The target is a corrinoid adenosyltransferase from Planctomycetota.

Target sequence: MIKQSLVQIYTGQGKGKTTAALGLAFRACGNGNRVLIYQFLKPAGLDLSERRAAADCGLDIEMRAMKTSWDMLTSLDDLEVYKKTAAEIKTIITELRTAAASGEYDMIILDEIVFCESKGLAEFDDIKKLITTRARGTEIVMTGRGASDKMIELADLVSEMRQIKHPFQKGIAARKGIEY

Starting minibinder sequence: MSDIDQSGFSDDEKALVEEVLEAGKTGDVDAVDDIIAKALKELRSYTNETAIDAIRRMLFELWVYFSD

A model of the two together, with the target as the first chain:
């Protein structure tokens, strides 16, 4: 268990938020810690390199993701997709609250939950309940753009990734093993 | 540029791909969010499953590149 567990947020407009959280997971594994990573808005059927690393490299990291293969992103202009996604996320957060309270994990990473809350797809009160009822010694790490003032107040450490320069502006596509 | 294989795409499908890539070239995260939302909505009217699958994958890769 993590002595004096805290709540961390990686937020900001720039690429690097998930990478930073994965770095924490890697470091935690080096200390014999048990890690759960839940990826919101990133369907389980996608071939993400961090999922292979968790499966193949002997890391004590459990990866979970949303079950749909096609609804990676929510259209803000489509009320039916929005409602369906929000309902799915609410069910997921309820399940994660049980996992967080169980004492089975030393670190839980909620990838993109900050973005979900910023868009109303995840309710602040559900996230707060997960955090306040977690087992002693369970670290919580959350990532995503647009951290609300309420989310910032809830966290103990908040770091902002700022986009200064992006390779896509010069036509360089995302690279497997690096961006995903 | 994206390496998406557009052989067999209609003019509408090719135009959507071009629109997505142009938004990405701005480097503006809000423009990327907007185009992804628009493209996902437009894809609902499409019937070419190969094009739909390819464009959805392109949209995911773009979102991860800017938002992850």
């Amino acid at each position: 268990m993590i002595k004096q567990s805290l709540v961390q947020i990686y937020t900001g407009q720039g690429k690097g938020k998930t990478t930073a959280a994965l770095g924490l997971a890697f470091r935690a594994c080096g200390n014999g810690n048990r890690v759960l990573i839940y990826q919101f808005l990133k369907p389980a059927g996608l071939d993400l390199s961090e999922r292979r690393a968790a499966a193949d490299c002997g890391l004590d990291i459990e990866m979970r993701a949303m079950k749909t293969s096609w609804d990676m992103l929510t259209s803000l202009d489509d009320l039916e997709v929005y409602k369906k996604t929000a309902a799915e996320i609410k069910t997921i957060i309820t399940e994660l609250r049980t996992a967080a309270a169980s004492g089975e994990y030393d670190m839980i990473i909620l990838d993109e939950i900050v973005f979900c809350e910023s868009k109303g797809l995840a309710e602040f009160d559900d996230i707060k309940k997960l955090i306040t009822t977690r087992a002693r010694g369970t670290e919580i790490v959350m990532t995503g753009r647009g951290a609300s003032d309420k989310m910032i107040e809830l966290a103990d450490l908040v770091s902002e990734m700022r986009q200064i320069k992006h390779p896509f502006q010069k036509g360089i596509a995302a690279r497997k093993g690096i961006e995903y | 540029m994206s390496d998406i294989d557009q052989s067999g795409f209609s003019d509408d499908e090719k135009a959507l791909v071009e629109e997505v890539l142009e938004a990405g070239k701005t480097g503006d995260v809000d423009a990327v969010d907007d185009i992804i939302a628009k493209a996902l909505k437009e894809l609902r009217s499409y019937t070419n499953e190969t094009a739909i699958d390819a464009i959805r994958r392109m949209l995911f890769e773009l979102w991860v590149y800017f938002s992850d």

All structures and outcomes described here are computed predictions, and none has been tested experimentally.

Round 1 makes the binder substitutions Gly24Ala/Ala37Gly. Gly24, in helix 1, grazes target Phe168, while Ala37, in helix 2, has no steady contact. Predicted engagement of the target wanes. Ala24 packs against Phe168 and Gly37 brushes target Asp77, but binder Val64, Tyr65 and Asp68 lose backbone hydrogen bonds, although Asp68 gains another. Glycine may loosen helix 2, but its effect is not isolated.

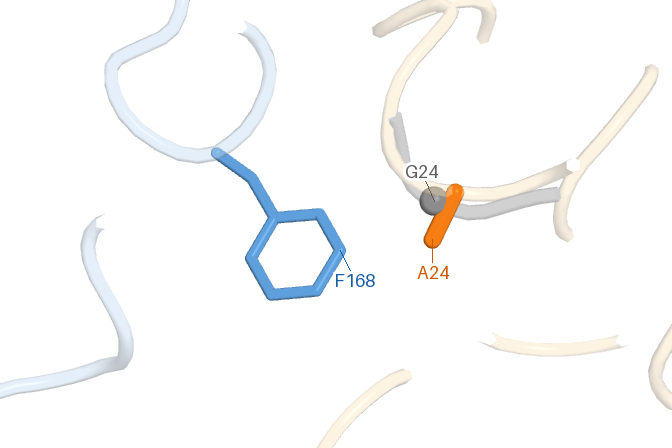
Gly24Ala beside target Phe168, with the old side chain gray, the new one orange and the target blue. These views use one predicted model apiece and draw its polar contacts as dashes; some don't hold up in repeat predictions, and the text doesn't count them.

Round 2 tries Phe66His in helix 3, where the phenylalanine rests against target His166 and Phe168. Against the best design so far, still the starting one, the variant loses on predicted affinity. The binder shifts, and His66 only skims target Arg145 and Gln163. A smaller, more polar ring probably suits this aromatic patch less well.

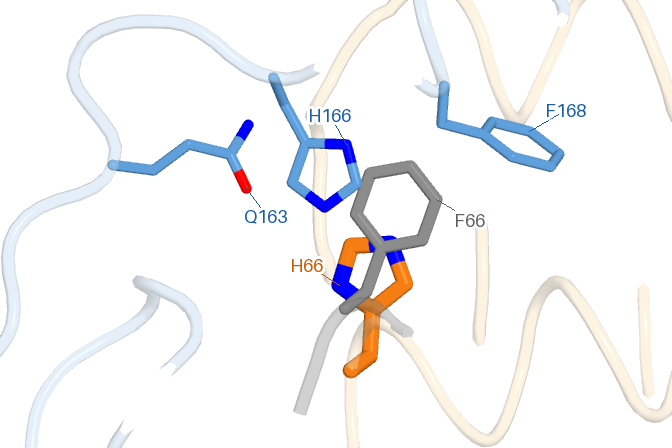
Phe66His with target Gln163, His166 and Phe168.

Round 3 introduces Lys25Leu/Arg56Glu. Lys25 lightly touches target Phe168 and Gln169, as Arg56 does target Asp71. The model expects binding to hold, and the starting design stays. Leu25 packs against Phe168 and Gln169, and Glu56 makes a backbone hydrogen bond to target Trp70. Contacts lost by binder Thr26 and Ile36 may offset these gains.

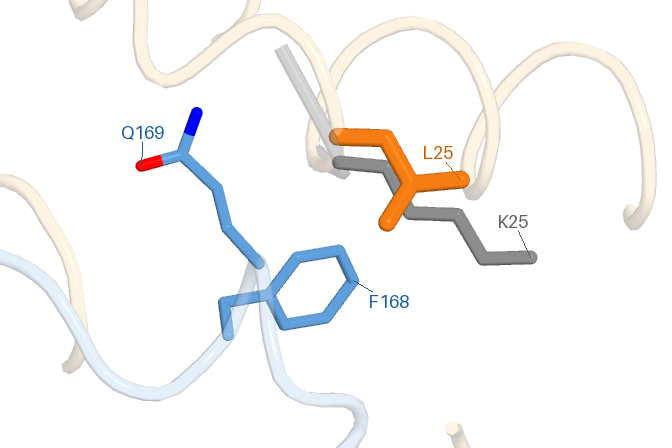
Lys25Leu with target Phe168 and Gln169.

Round 4 tests Val29Ala/Asp53Lys. Val29, in helix 2, lies against target Arg145, and Asp53, in helix 3, has no stable target partner. Modelled engagement weakens. Ala29 still meets Arg145, which gains a salt bridge to binder Asp30, and Lys53 finds no partner. Binder Val64 loses its backbone hydrogen bond, but the contacts offer no clear explanation.

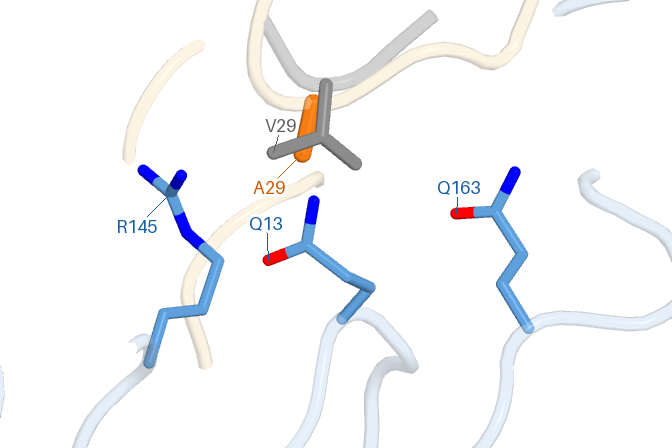
Val29Ala with target Gln13, Arg145 and Gln163.

Round 5 combines Asp53Glu/Asp68Thr. Asp53 makes no steady contact, whereas the terminal Asp68 forms salt bridges with target Lys15 and Lys42 and hydrogen bonds with Lys17 and Thr18. The variant ties with the best design so far on predicted affinity and is not kept. Thr68 retains the backbone bonds and hydrogen-bonds to Lys15. Relief of repulsion from target Asp111 and Glu112 may balance the lost salt bridges.

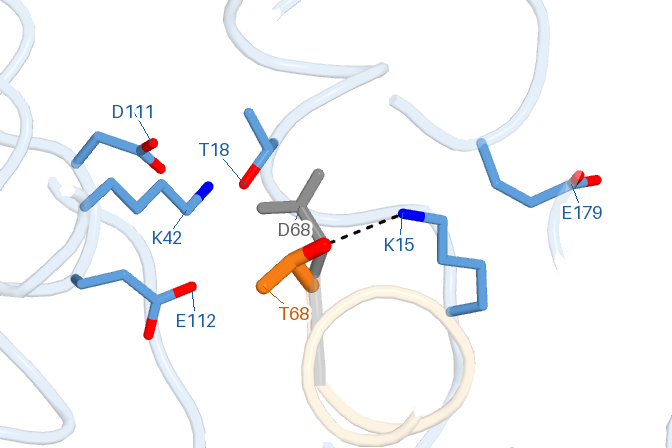
Asp68Thr with target Lys15, Thr18, Lys42, Asp111 and Glu112.

Round 6 makes Phe66Met/Ser67Pro. Phe66 sits against target His166 and Phe168, and Ser67 hydrogen-bonds to target Lys17 and Arg145. The model expects binding to fall sharply and cannot place the binder reliably. Proline lacks both a hydroxyl and a backbone NH, so it may undo these bonds, while methionine removes an aromatic ring.

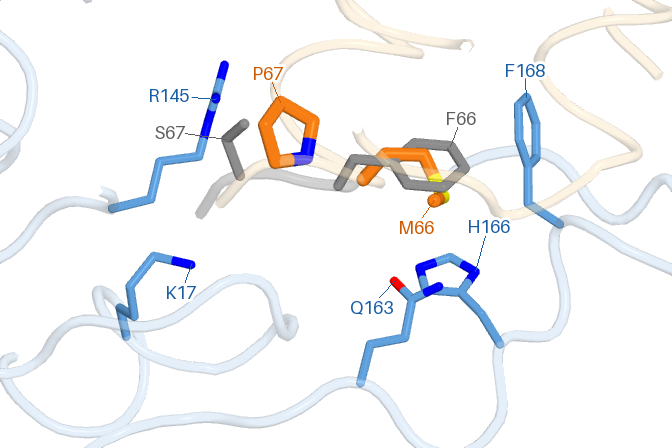
Phe66Met/Ser67Pro with target Lys17, Arg145, His166 and Phe168.

Round 7 puts Leu59Pro/Tyr65Trp into helix 3. Leu59 grazes target Leu73, while Tyr65 nestles among target His166 to Phe168, Ile172 to Ala174, and Glu179. Predicted engagement drops steeply, and no dependable complex emerges. Proline may break the helix, tryptophan may overfill the tyrosine site, or both.

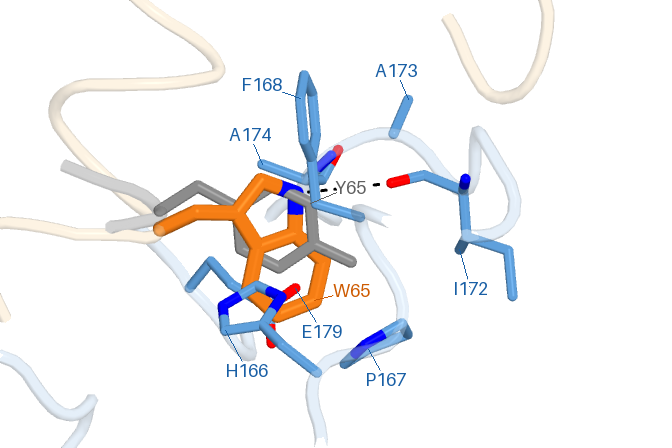
Tyr65Trp with target His166, Phe168, Ile172 and Glu179.

Round 8 tries Thr26Ile/Asp53Ser/Phe60Pro. Loop residue Thr26 has a backbone hydrogen bond to target Gln169, Asp53 has no steady partner, and Phe60 contacts target Lys42, Leu46 and Leu48. Against the best design so far, the variant loses heavily on computed affinity. Its placement is uncertain, plausibly because proline removes a hydrophobic anchor and distorts helix 3.

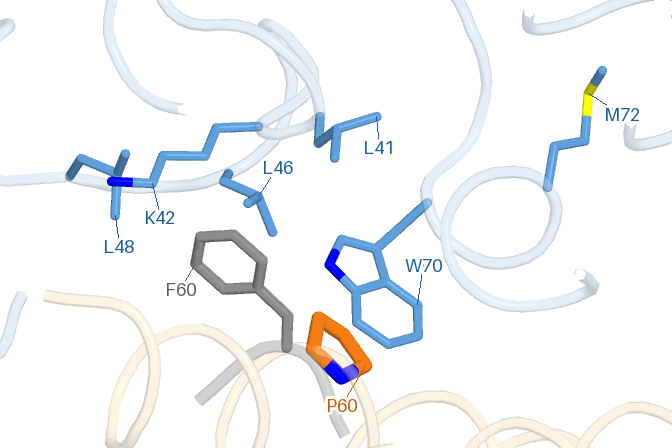
Phe60Pro with target Lys42, Leu46, Leu48 and Trp70.

Round 9 introduces Val64Thr/Tyr65Val/Phe66Ala. The Val64 backbone bonds to target Lys15, and both aromatic residues lean on target His166 and Phe168. The model expects binding to fall greatly and finds no convincing arrangement. Removing the neighbouring rings together is a likely cause.

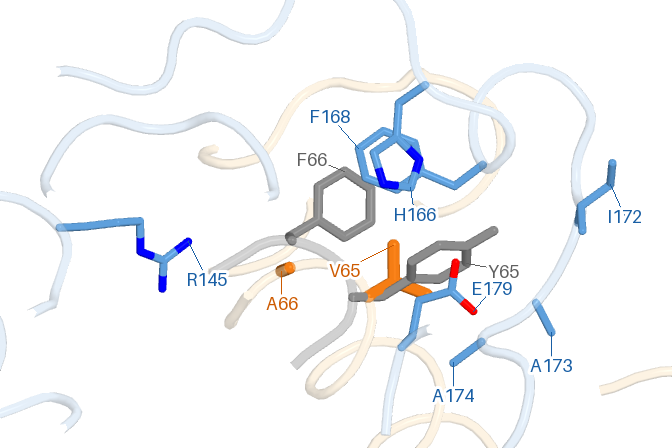
Tyr65Val/Phe66Ala with target His166, Phe168, Ile172 and Glu179.

Round 10 tests Glu61Trp, at a helix 3 position that touches target Tyr180. Engagement wanes in the prediction. Trp61 keeps that contact and reaches target Leu48, but binder Val64 loses its bond to target Lys15. The bulky ring may disturb the seating of the helix despite the added packing.

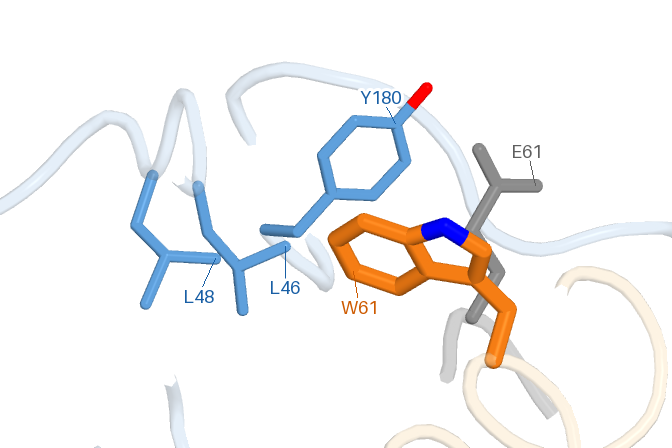
Glu61Trp with target Leu46, Leu48 and Tyr180.

Round 11 makes Arg56Gln/Phe60Lys. Arg56 brushes target Asp71, and Phe60 lies against target Lys42, Leu46 and Leu48. The variant trails the best design so far in predicted affinity. Gln56 has no steady contact, and Lys60 leaves the old partners for target Trp70. A positive charge probably fits poorly beside the leucines and Lys42, though Gln56 may contribute.

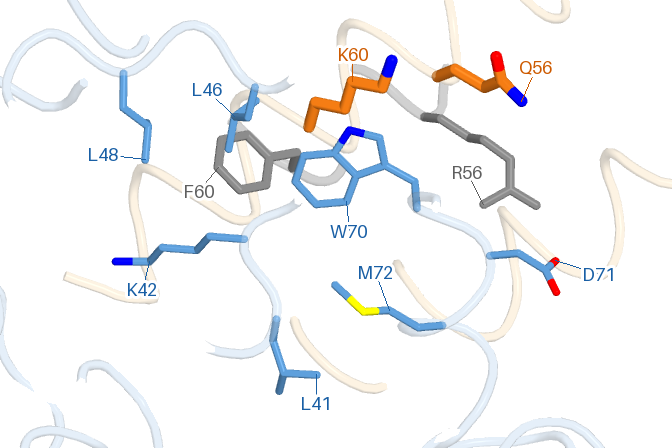
Arg56Gln/Phe60Lys with target Lys42, Leu46, Leu48, Trp70 and Asp71.

Round 12 alters both termini with Met1Val/Asp68Asn. Met1 skims target Gly171 and Ala173, and Asp68 pairs with target Lys15 and Lys42. The model expects binding to fall. Val1 meets target Phe168, while Asn68 hydrogen-bonds to target Lys17, Thr18, Lys42 and Glu179 but forms no salt bridges. Lost charge alone is a doubtful explanation, since the variant with neutral Thr68 ties.

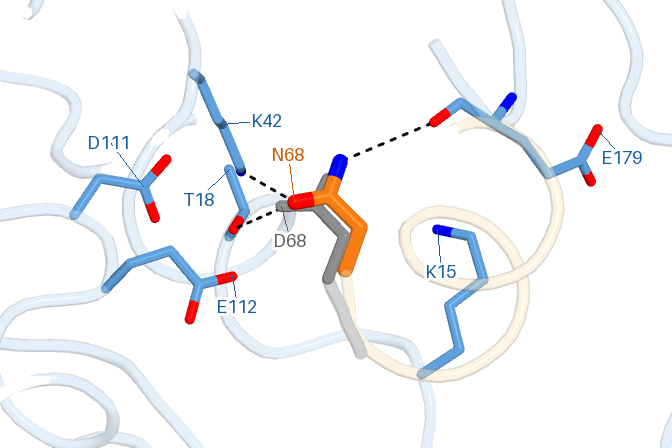
Asp68Asn with target Lys15, Thr18, Lys42 and Glu179.

Round 13 combines Gly27Trp/Phe60Pro/Leu62Glu. The Gly27 backbone bonds to target Gln163, Phe60 covers target Lys42, Leu46 and Leu48, and Leu62 touches target Phe168. Modelled engagement declines severely, leaving no trustworthy pose. A crowded loop, a proline within the helix and a charge against Phe168 could each contribute.

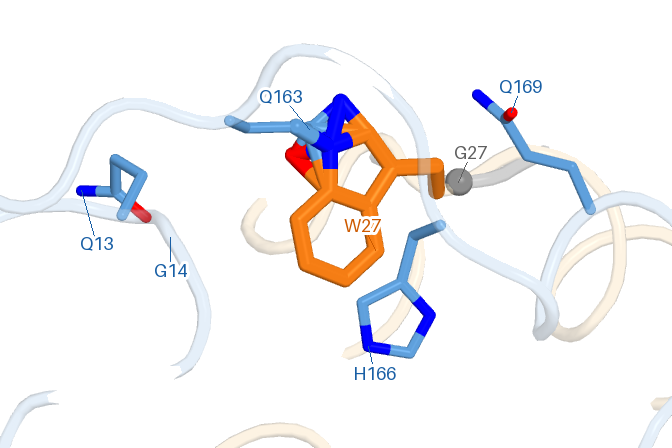
Gly27Trp with target Gln13, Gln163, His166 and Gln169.

Round 14 tries Val29Ala/Leu40Phe/Val64Ile. Val29 contacts target Arg145, Leu40 in helix 2 contacts target Leu73, and the Val64 backbone bonds to target Lys15. Against the best design so far, the variant wins on predicted affinity and is carried forward. Phe40 spreads across target Trp70, Asp71, Leu73 and Thr74, Ala29 stays on Arg145, and Ile64 makes only glancing contacts. Binder Asp30 gains a salt bridge to Arg145, and binder Asp33 reaches target Leu76 and Phe115. Broader packing by helix 2 may explain the gain, but no substitution is isolated.

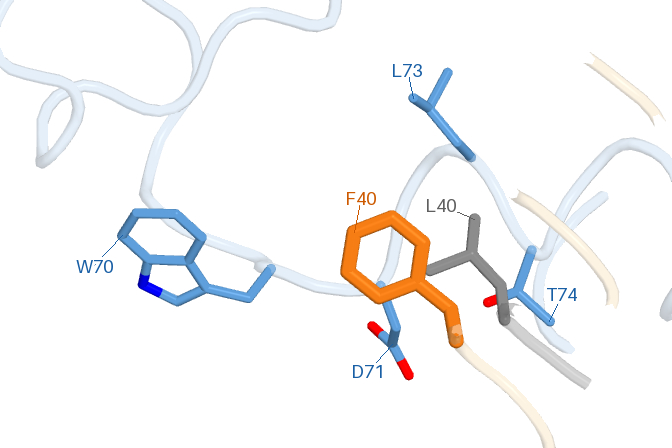
Leu40Phe with target Trp70, Asp71, Leu73 and Thr74.

Round 15 tests Phe60Met in this new design, where Phe60 rests on target Pro43, Leu46, Trp70 and Leu73. The model expects binding to rise, and the substitution is kept. Met60 has the same partners, so the contacts do not explain the gain. A flexible hydrophobic chain may fit this surface better than a rigid ring.

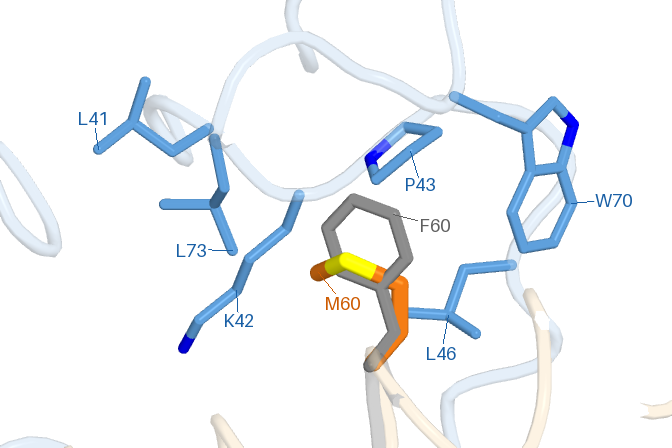
Phe60Met with target Pro43, Leu46, Trp70 and Leu73.

Round 16 introduces Lys41Asp/Arg56Lys/Glu61Ile. Lys41, in helix 2, forms salt bridges with target Asp77 and Asp78, Arg56 lies on target Trp70, and Glu61 hydrogen-bonds to target Tyr180. Predicted engagement wanes. Asp41 now sits close to Asp78, Lys56 pairs with target Asp71, and Ile61 touches Tyr180 without the hydrogen bond. Charge reversal beside an acidic loop is a plausible cause.

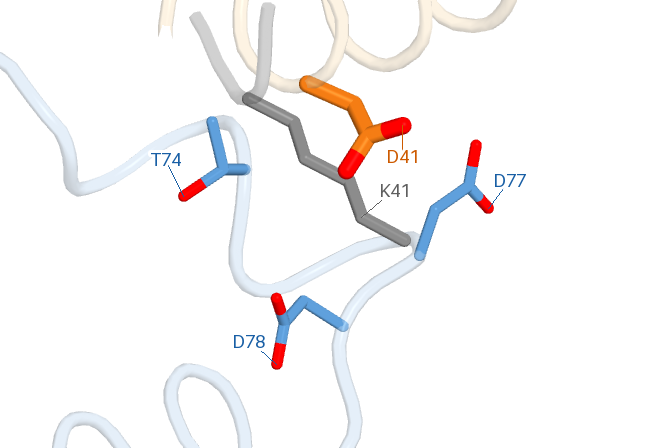
Lys41Asp with target Thr74, Asp77 and Asp78.

Round 17 makes Arg56Gln/Met60Phe. Both old residues touch target Trp70, and Met60 also meets target Pro43, Leu46 and Leu73. The variant loses to the best design so far on computed affinity. The new residues keep these partners, but binder Ile64 loses contact with target Lys42. The result agrees with a preference for methionine, although Gln56 may also matter.

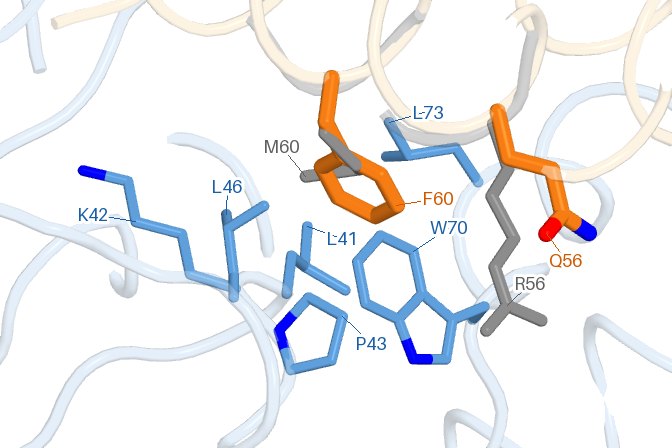
Arg56Gln/Met60Phe with target Pro43, Leu46, Trp70 and Leu73.

Round 18 tries Ile36Val/Leu62Phe. Ile36, in helix 2, contacts target Leu73, and Leu62, in helix 3, contacts target Phe168. The model expects binding to rise, and both substitutions are kept. Each retains its partner, while binder Ile64 gains a backbone bond to target Lys15 and packing against target Leu48. Aromatic pairing with Phe168 may help, as may the smaller valine.

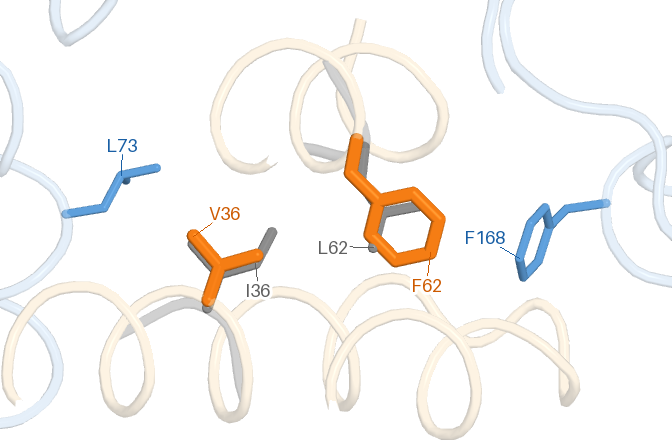
Ile36Val/Leu62Phe with target Leu73 and Phe168.

The best design overall carries Val29Ala/Ile36Val/Leu40Phe/Phe60Met/Leu62Phe/Val64Ile. It is predicted to bind far better than the starting design, with a confidently modelled interface.

Final sequence: MSDIDQSGFSDDEKALVEEVLEAGKTGDADAVDDIVAKAFKELRSYTNETAIDAIRRMLMEFWIYFSD

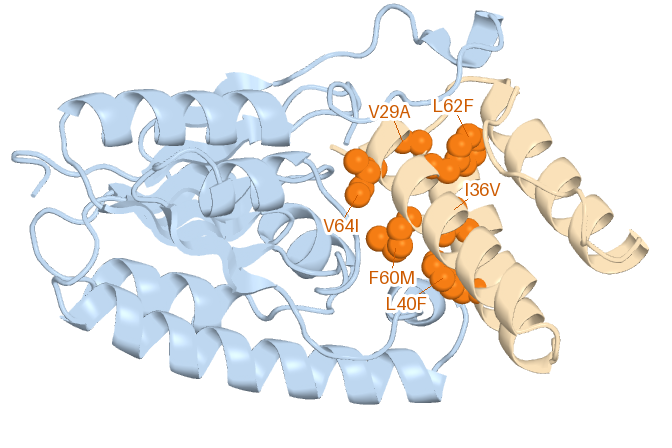
The final complex, with the target pale blue, the binder pale orange and the substituted side chains as orange spheres.

The predictions favor a binder whose helix 3 presents aromatic residues at positions 62, 65 and 66 to the target loop around His166 and Phe168. At binder position 60 they favor a flexible hydrophobic residue, methionine, against target Pro43, Leu46, Trp70 and Leu73. Binder Ser67 and Asp68 anchor the tail by hydrogen bonds to target Lys17 and Thr18, with threonine apparently tolerated at 68. On helix 2, the favored combination is small hydrophobic residues at 29 and 36, phenylalanine at 40, acidic residues at 30 and 33 facing target Arg145, and basic residues at 41 and 44 facing target Asp77 and Asp71.

Single substitutions argue against histidine at binder position 66 and tryptophan at 61. Combined substitutions suggest, less directly, avoiding proline in helix 3, loss of the rings at 65 and 66, charge at 60 or 62, and an acidic residue at 41.